# Tuning an antibody against a bee peptidyl-tRNA hydrolase

The surface this antibody covers is made of helices and the loops beside them, with aromatic side chains set among glutamates and lysines. It belongs to peptidyl-tRNA hydrolase from stingless bees (Meliponini), and the sequence may represent just one domain. All structures and effects here are computed predictions, not measurements.

Target: MKYRNKNQCGERKSNKSINPLINRRQPDPLQYVFYAILNTDLQMNQGIAAANIAIALMFLYNKLETNNVKCQYIDCWKRNGQRIIILKGYDHKHLKYLQEEVKFLALGTYVVRNKWNRNGTIKVLAVFGQKEYLQEVFEGLSYLR

Starting antibody Fv: VH: EVQLVESGGGLVQPGGSLRLSCAASEFTLSNYRMSWVRQAPGKGLEWVSVIFPSGSTDYADSVKGRFTISRDSSKNTLYLQMNSLRAEDTAVYYCARGEGVHGFQYWGQGTLVTVSS VL: DIQMTQPPSPLFASVGDRVTITCRASQSIGKLLAWYQQKPGKAPKLLIYKASSLQSGVPSRFSGSGSETEFTLTISSLQPDDFATYYCQQYFMLPFTFGQGTKVEIK

Backbone model:
């Protein structure tokens, strides 16, 4: 088993000097966000939907956190509010379309599928990346309330 | 400047086949969502098919099982193989480049397909 | 599938008129709607994307508004070059669908 050095995945911020006239820190880094898009056509009850969302996000997080390069973006996400946005998708075809649209924009994706259906009915699409780029694709989707 | 040039249209009998080509210049075709869109004479626009950068494809129900979209990255060319043609497939066929948050930004000039006895 | 509905053609107008073309989606599409202009014998030209974003090179007299199910293309002062057919198109989900078109003709 290989242990990953957390310092390689992110930077600790240090306030080594303070300007008395301007007490400001560096601008915040880029906003990284997890999206989870739920297939509402499957009409999962709240508990099942929540469990599948959690599974999708947990696997995506682990995939990225164990990547030598992408773990730095996970460290940034941890330090900047741990934003997660959960949205409603219409059906499998819609989620498949969204997966294609984010492929070149996202830092990572993960899909939870119907385990007993190898045709790949998507239950949840999880996406991680820069909020500025990803929000362009997900504009118009309703939040899961 | 981005250019898309369709070719391969013509007159064909019902049940026949045609293969349309769309030659792309000034961009790498396989990096973009590419579609075929058709317009029957005097009618509106109808989306026909898409190929994504991943190679994934989809089709309008009216052509599914009869038409096949494909591309050749070495020739930077998009194709539409049309089999079992019907009179209602008579149209001008456009190839169009789409991109994520934009609609179809670039269109070819179109190529006419006429399906007639 | 998402049906896109535009008003009956033609729409008659004079140079200088404010022209409004509506488009209705059969379900919510957010703001993932495009407007195209097409002249006879020519390919469509993108005018507006994301309901209200003006495509590069399109004159500022064109504007778009709306969200969810109802959308509007507005030409603030119709020019001679603007007599054409206008299509709305959703790209919220596959299959992509167009309205039937609205032809703007000289009064």
């Amino acid at each position: 088993m290989k242990y990953r050095n957390k310092n390689q995945c992110g930077e600790r911020k240090s306030n080594k000097s303070i300007n008395p006239l301007i007490n400001r820190r560096q601008p915040d880094p880029l906003q990284y966000v997890f999206y989870a898009i739920l297939n509402t056509d499957l009409q999962m009850n709240q508990g099942i939907a929540a469990a599948n969302i959690a599974i999708a996000l947990m696997f995506l997080y682990n995939k990225l956190e164990t990547n030598n390069v992408k773990c730095q973006y996970i460290d940034c996400w941890k330090r900047n509010g741990q934003r997660i946005i959960i949205l409603k998708g219409y059906d499998h075809k819609h989620l498949k379309y969204l997966q294609e649209e984010v492929k070149f924009l996202a830092l990572g994706t993960y899909v939870v599928r119907n385990k007993w259906n190898r045709n790949g009915t998507i239950k949840v699409l999880a996406v991680f990346g820069q909020k500025e780029y990803l929000q362009e694709v997900f504009e118009g989707l309703s939040y899961l309330r | 400047e981005v250019q898309l040039v369709e070719s391969g249209g013509g007159l064909v009998q019902p049940g026949g086949s045609l293969r349309l080509s769309c030659a792309a210049s000034e961009f790498t075709l396989s990096n973009y969502r590419m579609s075929w869109v058709r317009q029957a004479p005097g009618k509106g626009l109808e989306w026909v098919s898409v190929i994504f950068p991943s190679g994934s494809t989809d089709y309008a129900d009216s052509v599914k099982g009869r038409f096949t979209i494909s591309r050749d990255s070495s020739k930077n060319t998009l194709y539409l193989q049309m089999n079992s043609l019907r009179a209602e497939d008579t149209a001008v066929y456009y190839c169009a480049r789409g991109e994520g948050v934009h609609g179809f930004q670039y269109w070819g000039q179109g190529t006419l397909v006429t399906v007639s006895s | 599938d998402i049906q896109m509905t535009q008003p009956p053609s033609p729409l008659f107008a004079s140079v200088g008129d404010r022209v409004t073309i509506t488009c209705r989606a059969s379900q919510s599409i957010g703001k993932l709607l495009a407007w195209y202009q097409q002249k006879p014998g020519k390919a469509p030209k993108l005018l507006i994307y994301k309901a209200s974003s003006l495509q590069s090179g399109v004159p500022s007299r064109f504007s778009g508004s709306g969200s969810e199910t109802e959308f509007t293309l507005t030409i603030s002062s119709l020019q001679p070059d603007d007599f054409a057919t206008y299509y709305c198109q959703q790209y919220f989900m596959l299959p992509f669908t167009f309205g039937q078109g609205t032809k703007v003709e000289i009064k």

Antibody residues are marked VH or VL and numbered sequentially along each chain; unmarked residues belong to the target. Each design is compared with the parent sequence, the best one up to that point.

## 1. VL Leu94Phe

VL Leu94, in CDR-L3, rests against the target's Tyr97. Is binding lower or higher after VL Leu94Phe?

Prediction: Lower, so the parent stays.

Phenylalanine still meets Tyr97 but finds no new partner. The contacts don't explain the loss, though a rigid ring may fit less comfortably than leucine.

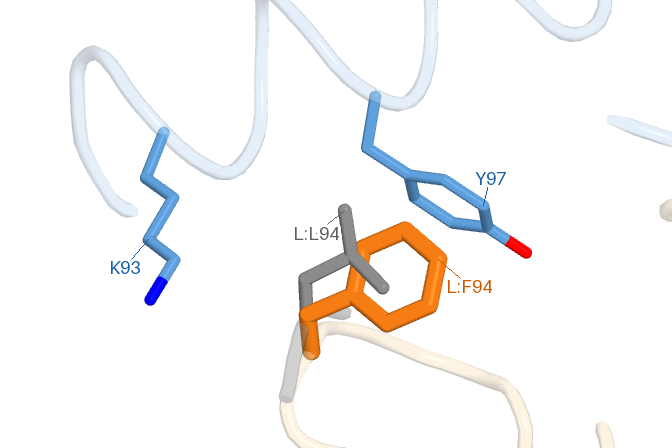
VL Leu94Phe beside Lys93 and Tyr97, with the old side chain gray, the new one orange and target residues blue. Throughout, dashed lines are the polar contacts of just the one model drawn; some don't hold up in repeat predictions, and the text doesn't count them.

## 2. VH Ser54Lys and VL Gly30Asn/Leu32Met

VH Ser54, in CDR-H2, hydrogen-bonds to Glu100 and touches Lys103. In CDR-L1, VL Gly30 grazes Gly140, and VL Leu32 grazes Val137 and Glu139. Does the antibody bind better with these mutations?

Prediction: No, much worse. The parent stays.

No reliable binding arrangement emerges. A long cation beside Lys103 could be unfavorable, but the mutations cannot be judged separately.

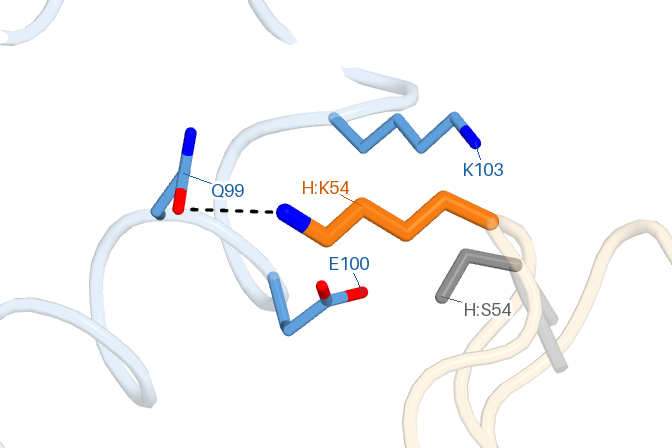
VH Ser54Lys with Gln99, Glu100 and Lys103.

## 3. VH Leu29Ile/Val101Arg and VL Lys31Arg/Leu32Lys

VH Leu29 has no lasting target contact, while VH Val101, in CDR-H3, leans on Glu136. VL Lys31 lies against Glu139, and VL Leu32 brushes Val137 and Glu139. Would these mutations be worth keeping?

Prediction: Yes, binding improves. This becomes the parent sequence.

VL Lys32 hydrogen-bonds to the backbone of Glu136 and Val137. VH Arg101 lies against Glu136, VL Arg31 only skims Glu139, and VH Ile29 still has no steady partner. Added positive charge plausibly suits this acidic patch, although the gain belongs to the whole set.

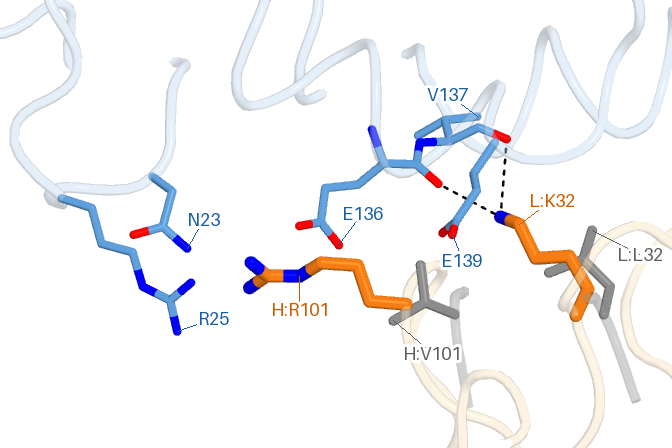
VH Val101Arg and VL Leu32Lys with Glu136, Val137 and Glu139.

## 4. VH Glu99Lys and VL Arg31Ser/Phe92Tyr

VH Glu99 has no steady partner, and VL Arg31 skims Glu139. VL Phe92 nestles against Tyr90, His94, Gly140 and Leu141. Does this variant gain or lose affinity?

Prediction: It loses affinity and is set aside.

VL Ser31 hydrogen-bonds to Glu139 and VH Lys99 grazes Glu101, but VL Tyr92 lacks the Tyr90 contact. That loss, or removing a cation near Glu139, may outweigh the new bond.

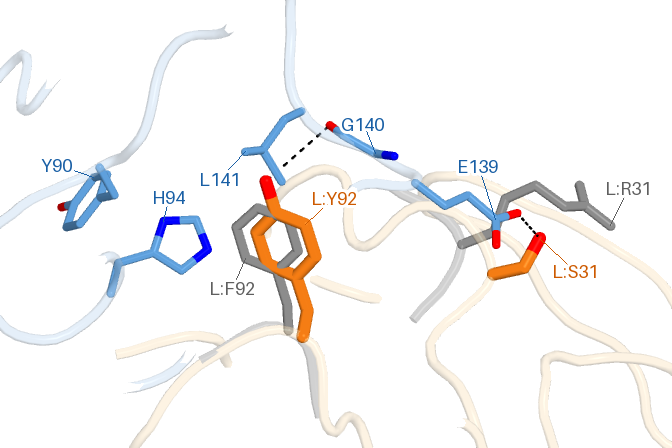
VL Arg31Ser/Phe92Tyr with Tyr90, His94, Glu139, Gly140 and Leu141.

## 5. VH Arg101Tyr and VL Lys32Ile/Tyr91Phe/Phe96Tyr

VH Arg101 contacts Glu136, and VL Lys32 bonds to the backbone of Glu136 and Val137. VL Tyr91 makes a backbone hydrogen bond to Tyr97, which VL Phe96 also touches. Do these mutations weaken the binder?

Prediction: Yes, greatly. The parent stays.

The complex cannot be modelled with confidence. Removing both cations from the acidic patch is a plausible cause, since isoleucine cannot donate lysine's hydrogen bonds, but the aromatic swaps may contribute.

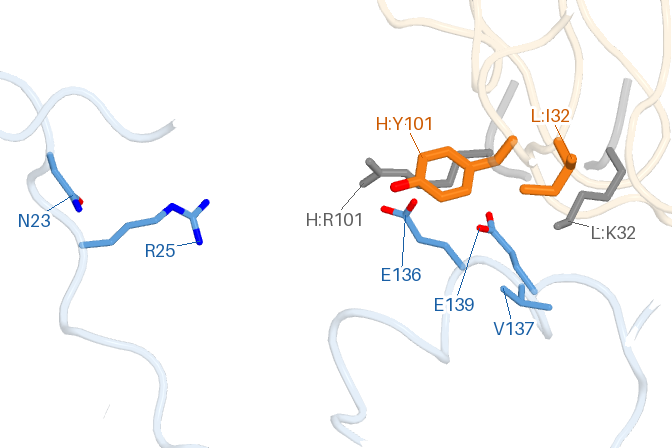
VH Arg101Tyr and VL Lys32Ile with Glu136, Val137 and Glu139.

## 6. VH Arg33Asp/Ser54Arg/Gly100Thr and VL Gly30Asn

VH Arg33, in CDR-H1, hydrogen-bonds to Tyr97 and forms a salt bridge with Glu101. VH Ser54 bonds to Glu100 and touches Lys103. VH Gly100 and VL Gly30 brush Glu101 and Gly140, respectively. Is binding lower or higher after these mutations?

Prediction: Far lower, so none is kept.

The antibody's placement becomes uncertain. Aspartate facing Glu101 could turn attraction into repulsion. This design also shares VL Gly30Asn and a long cation at VH 54 with design 2, leaving several suspects.

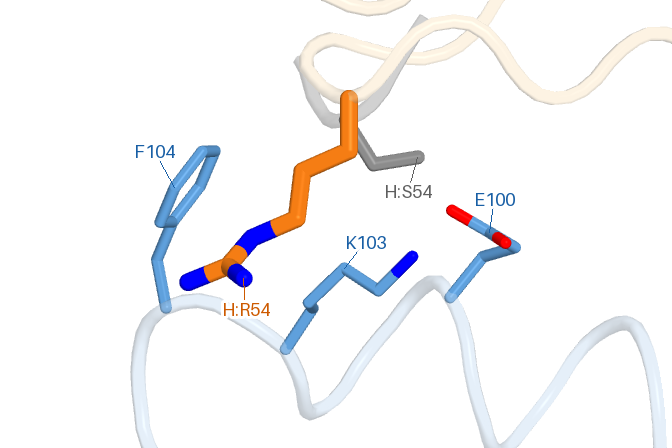
VH Ser54Arg with Glu100, Lys103 and Phe104.

## 7. VH Phe52Tyr

VH Phe52, in CDR-H2, lies against Tyr97 and Glu100. Does the antibody bind better with VH Phe52Tyr?

Prediction: No, about the same. Phenylalanine stays.

Tyrosine keeps the Glu100 contact but loses Tyr97. Backbone hydrogen bonds appear between VH Gly100 and Glu101 and between VL Arg31 and Glu139, perhaps compensating.

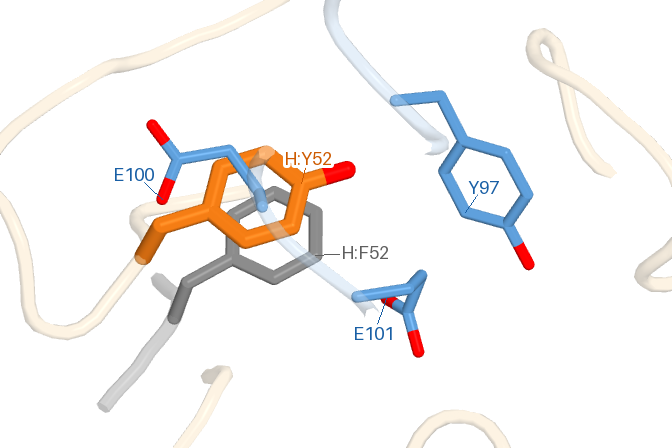
VH Phe52Tyr with Tyr97, Glu100 and Glu101.

## 8. VH Arg33Phe

VH Arg33 holds Tyr97 by a hydrogen bond and Glu101 by a salt bridge. Would VH Arg33Phe be worth keeping?

Prediction: Yes, binding improves, making this the new parent.

The ring spreads across Tyr97, Glu100 and Glu101, and VH Pro53 gains contact with Lys103. VL Lys32 takes over the salt bridge to Glu101, giving up its bond to the Glu136 backbone. Even glutamates have nonpolar stems, so a ring probably pays off by covering them while a neighbor balances the charge.

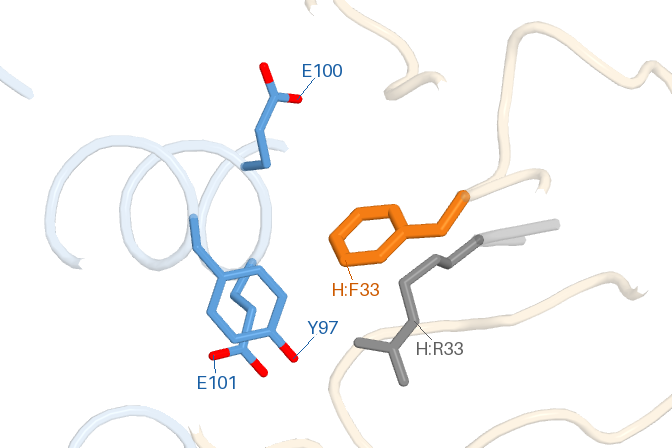
VH Arg33Phe with Tyr97, Glu100 and Glu101.

## 9. VH Phe52Tyr with VH Phe33 present

VH Phe52 still touches Tyr97 and Glu100, now shared with VH Phe33. Does VH Phe52Tyr gain or lose affinity in this setting?

Prediction: Neither; affinity is essentially unchanged, and the parent stays.

Tyrosine keeps both contacts. VH Asp58 switches its salt bridge from Lys93 to Lys96, VH Thr57 gains a backbone hydrogen bond to Lys96, and VL Leu94 loses Tyr97. These exchanges seem to cancel out.

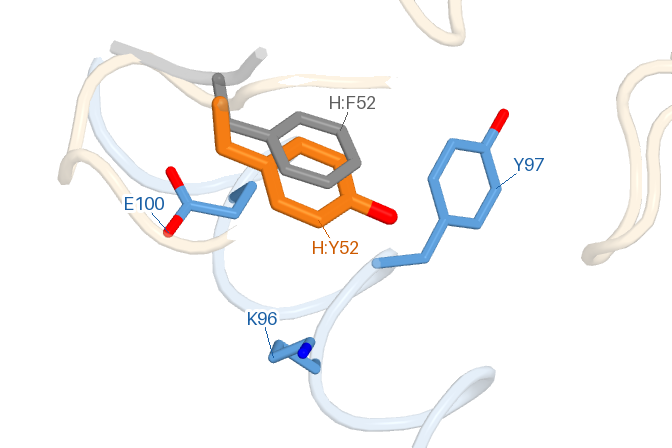
VH Phe52Tyr with Lys96, Tyr97 and Glu100.

## 10. VH Phe52Arg

The ring of VH Phe52 covers Tyr97 and the acidic Glu100. Does VH Phe52Arg weaken the binder?

Prediction: Yes, by a wide margin. Phenylalanine stays.

No dependable model of the complex results. Since tyrosine is tolerated, this position probably needs an aromatic ring more than a charge complementary to Glu100.

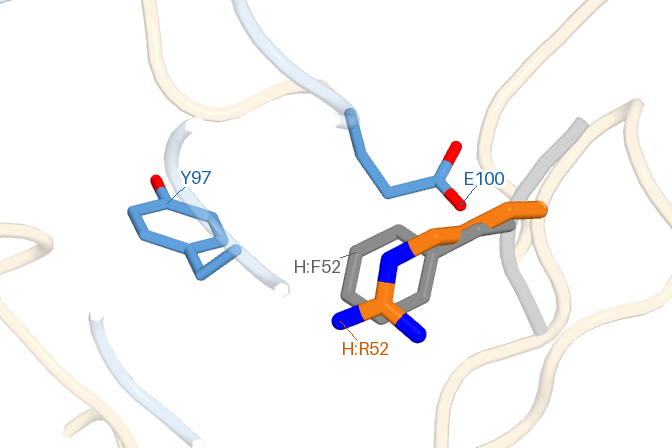
VH Phe52Arg, overlaid on the parent's pose, with Tyr97 and Glu100.

## 11. VL Phe96Ile

VL Phe96, in CDR-L3, sits against Tyr97. Is binding lower or higher after VL Phe96Ile?

Prediction: Neither; essentially the same. The parent stays.

Isoleucine hardly reaches Tyr97, suggesting that this particular ring contributes little while other residues surround the tyrosine.

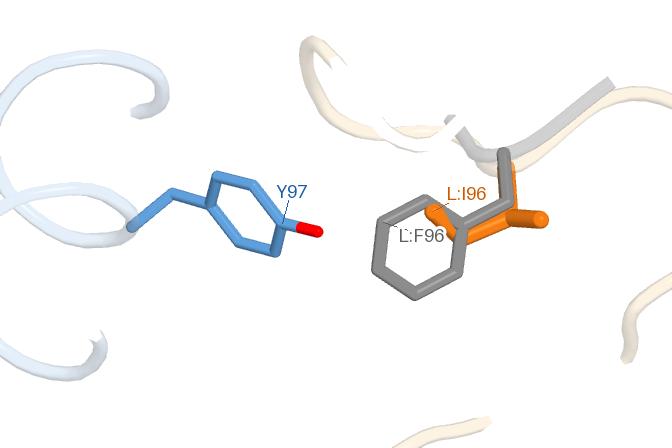
VL Phe96Ile with Tyr97.

## 12. VH Pro53Gln and VL Phe92Trp/Met93Lys

VH Pro53 rests on Lys103 and Phe104. VL Phe92 touches His94, Gly140 and Leu141, and VL Met93 touches Tyr90 and His94. Does the antibody bind better with these mutations?

Prediction: No, much worse. None is carried forward.

VL Trp92 keeps its partners, while VL Lys93 trades Tyr90 for a salt bridge with Asp91. VH Gln53 retains only Phe104, leaving Lys103 to VH Ser54. VH Phe33 also loses its contact with Glu101, and VL Lys32 its packing against Val137. An edge salt bridge apparently cannot offset a looser fit.

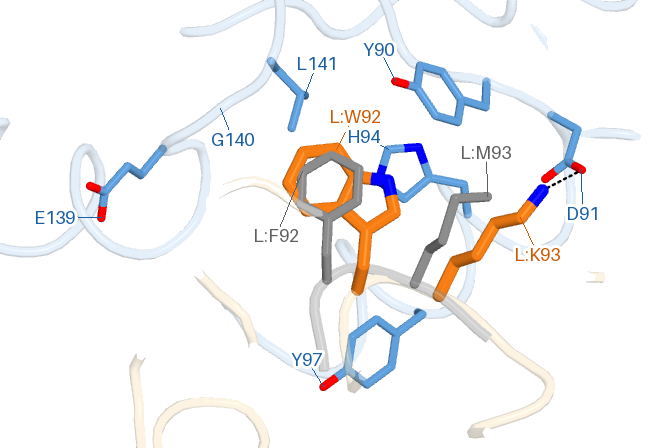
VL Phe92Trp/Met93Lys with Tyr90, Asp91, His94, Gly140 and Leu141.

## 13. VH Phe52Asn and VL Lys50Tyr/Met93Val

VH Phe52 covers Tyr97 and Glu100. VL Lys50, in CDR-L2, forms a salt bridge with Glu136, and VL Met93 lies against Tyr90 and His94. Would these mutations be worth keeping?

Prediction: No, binding declines sharply. The parent stays.

The antibody has no convincing placement. Losing the VH 52 ring could be enough, judging from design 10, but a salt-bridging lysine and methionine's reach disappear too.

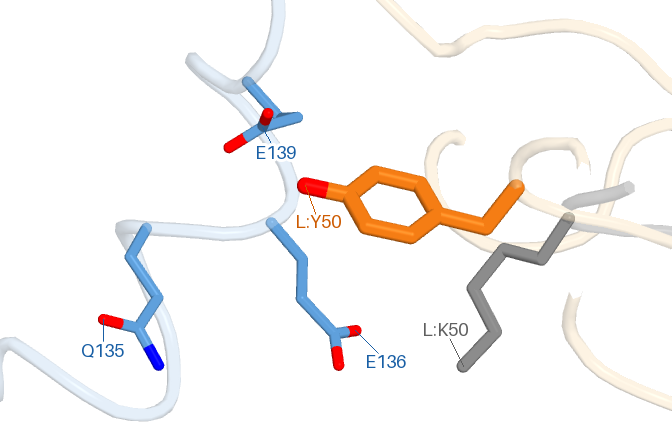
VL Lys50Tyr with Gln135, Glu136 and Glu139.

## 14. VH Pro53Ile and VL Gln27Ser/Ser28Asn/Pro95Arg

VH Pro53 contacts Lys103 and Phe104. VL Gln27, VL Ser28 and VL Pro95 lightly touch Tyr90, Gly140 and Lys93, respectively. Does this variant gain or lose affinity?

Prediction: It loses a great deal and is set aside.

The modelled arrangement is too uncertain to interpret. Replacing both prolines may alter loop shapes, and VL Arg95 could repel Lys93.

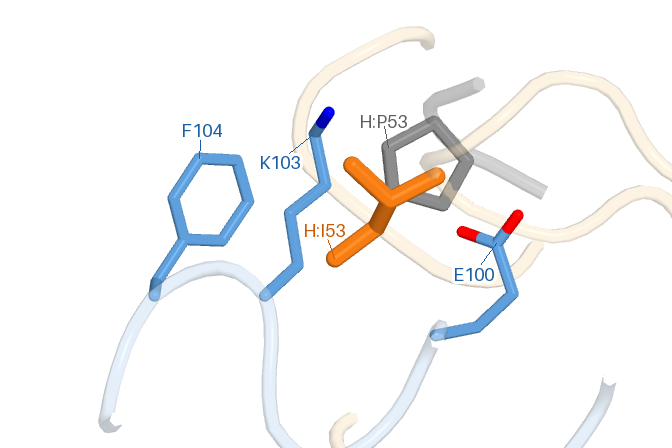
VH Pro53Ile, overlaid on the parent's pose, with Glu100, Lys103 and Phe104.

## 15. VH Phe33Trp/Ser54Gln and VL Arg31Tyr

VH Phe33 spans Tyr97, Glu100 and Glu101. VH Ser54 hydrogen-bonds to Glu100, and VL Arg31 now forms a salt bridge with Glu139. Do these mutations weaken the binder?

Prediction: Yes, considerably. The parent stays.

VH Trp33 keeps the same partners. VH Gln54 leaves Glu100 to VH Ser56 and leans on Lys103, which VH Pro53 loses. VL Tyr31 touches Glu139 without pairing with its charge. The lost salt bridge and rearranged CDR-H2 contacts are plausible costs.

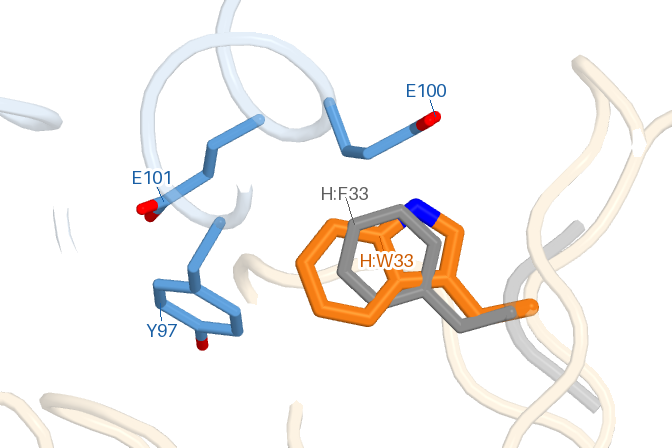
VH Phe33Trp with Tyr97, Glu100 and Glu101.

## 16. VH Phe33Trp/Ser56Asp/Glu99Asp

VH Phe33 covers Tyr97, Glu100 and Glu101, VH Ser56 hydrogen-bonds to Lys96, and VH Glu99 has no lasting target contact. Is binding lower or higher after these mutations?

Prediction: Higher. This becomes the parent sequence.

VH Asp56 forms a salt bridge with Lys96, despite sitting near the like-charged Glu100. VH Trp33 retains its partners, and VH Asp99 has no steady one. The salt bridge or larger ring may help, though neither is isolated. Tryptophan's presence here suggests that the other mutations drive the decline in design 15.

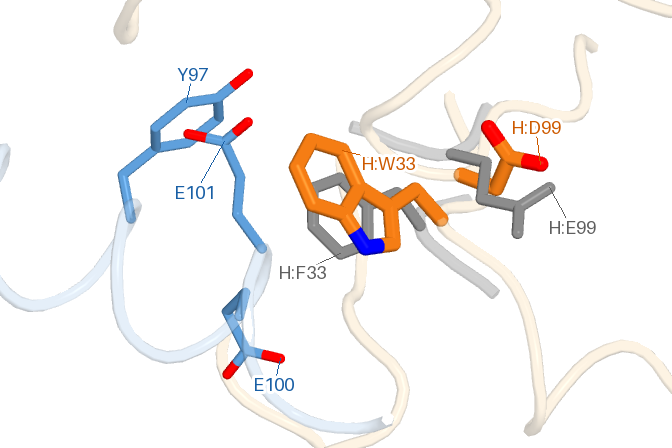
VH Phe33Trp/Glu99Asp with Tyr97, Glu100 and Glu101.

## 17. VH Phe52Tyr and VL Lys50Arg/Phe96Glu

VH Phe52 touches Tyr97 and Glu100, VL Lys50 pairs with Glu136, and VL Phe96 rests on Tyr97. Does the antibody bind better with these mutations?

Prediction: No, about the same. The parent stays.

VL Arg50 bridges Glu136 and Glu139, and VL Glu96 hydrogen-bonds to Tyr97, while VH Tyr52 loses Tyr97. VH Arg101 gains contact with Glu101 and Leu105 but loses its salt bridge to Glu136, and VH Asp58 loses its bridge to Lys93. Gains and losses appear to balance.

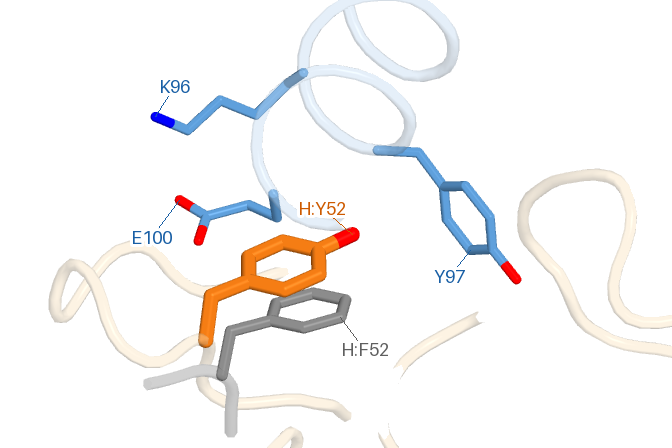
VH Phe52Tyr with Lys96, Tyr97 and Glu100.

## What this target wants from a binder

Design 16 is the best overall, with a confidently modelled interface and much better predicted binding than the start. It carries VH Leu29Ile/Arg33Trp/Ser56Asp/Glu99Asp/Val101Arg and VL Lys31Arg/Leu32Lys.

Final sequence: VH: EVQLVESGGGLVQPGGSLRLSCAASEFTISNYWMSWVRQAPGKGLEWVSVIFPSGDTDYADSVKGRFTISRDSSKNTLYLQMNSLRAEDTAVYYCARGDGRHGFQYWGQGTLVTVSS VL: DIQMTQPPSPLFASVGDRVTITCRASQSIGRKLAWYQQKPGKAPKLLIYKASSLQSGVPSRFSGSGSETEFTLTISSLQPDDFATYYCQQYFMLPFTFGQGTKVEIK

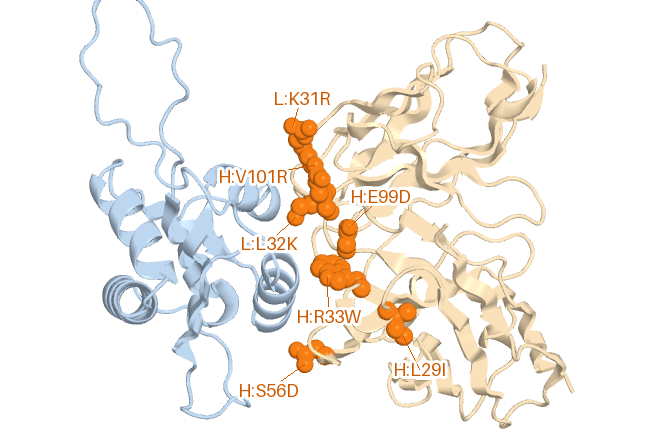
The final complex, with the target pale blue, the antibody pale orange and side chains that differ from the start as orange spheres.

The predictions favor aromatic cover over Tyr97 and its neighboring glutamates: phenylalanine or tryptophan at VH 33, and phenylalanine or tyrosine at VH 52. Leucine is preferred to phenylalanine at VL 94, while VL 96 is more forgiving. VL Phe92 and VL Met93 provide nonpolar contact with Tyr90 and His94.

Around this center, the favored designs match charges locally. VH Arg101 and VL Lys50 pair with Glu136, VL Lys32 reaches Glu101 and the Val137 backbone, and VL Arg31 lies against Glu139. Aspartates at VH 56 and VH 58 meet Lys96 and Lys93.

The clearest changes to avoid are arginine at VH 52 and phenylalanine at VL 94. The predictions also lean against replacing VH Pro53, lengthening VH Ser54, putting an acid at VH 33 or removing cations near Glu136 and Glu139, although that evidence comes only from combined mutations.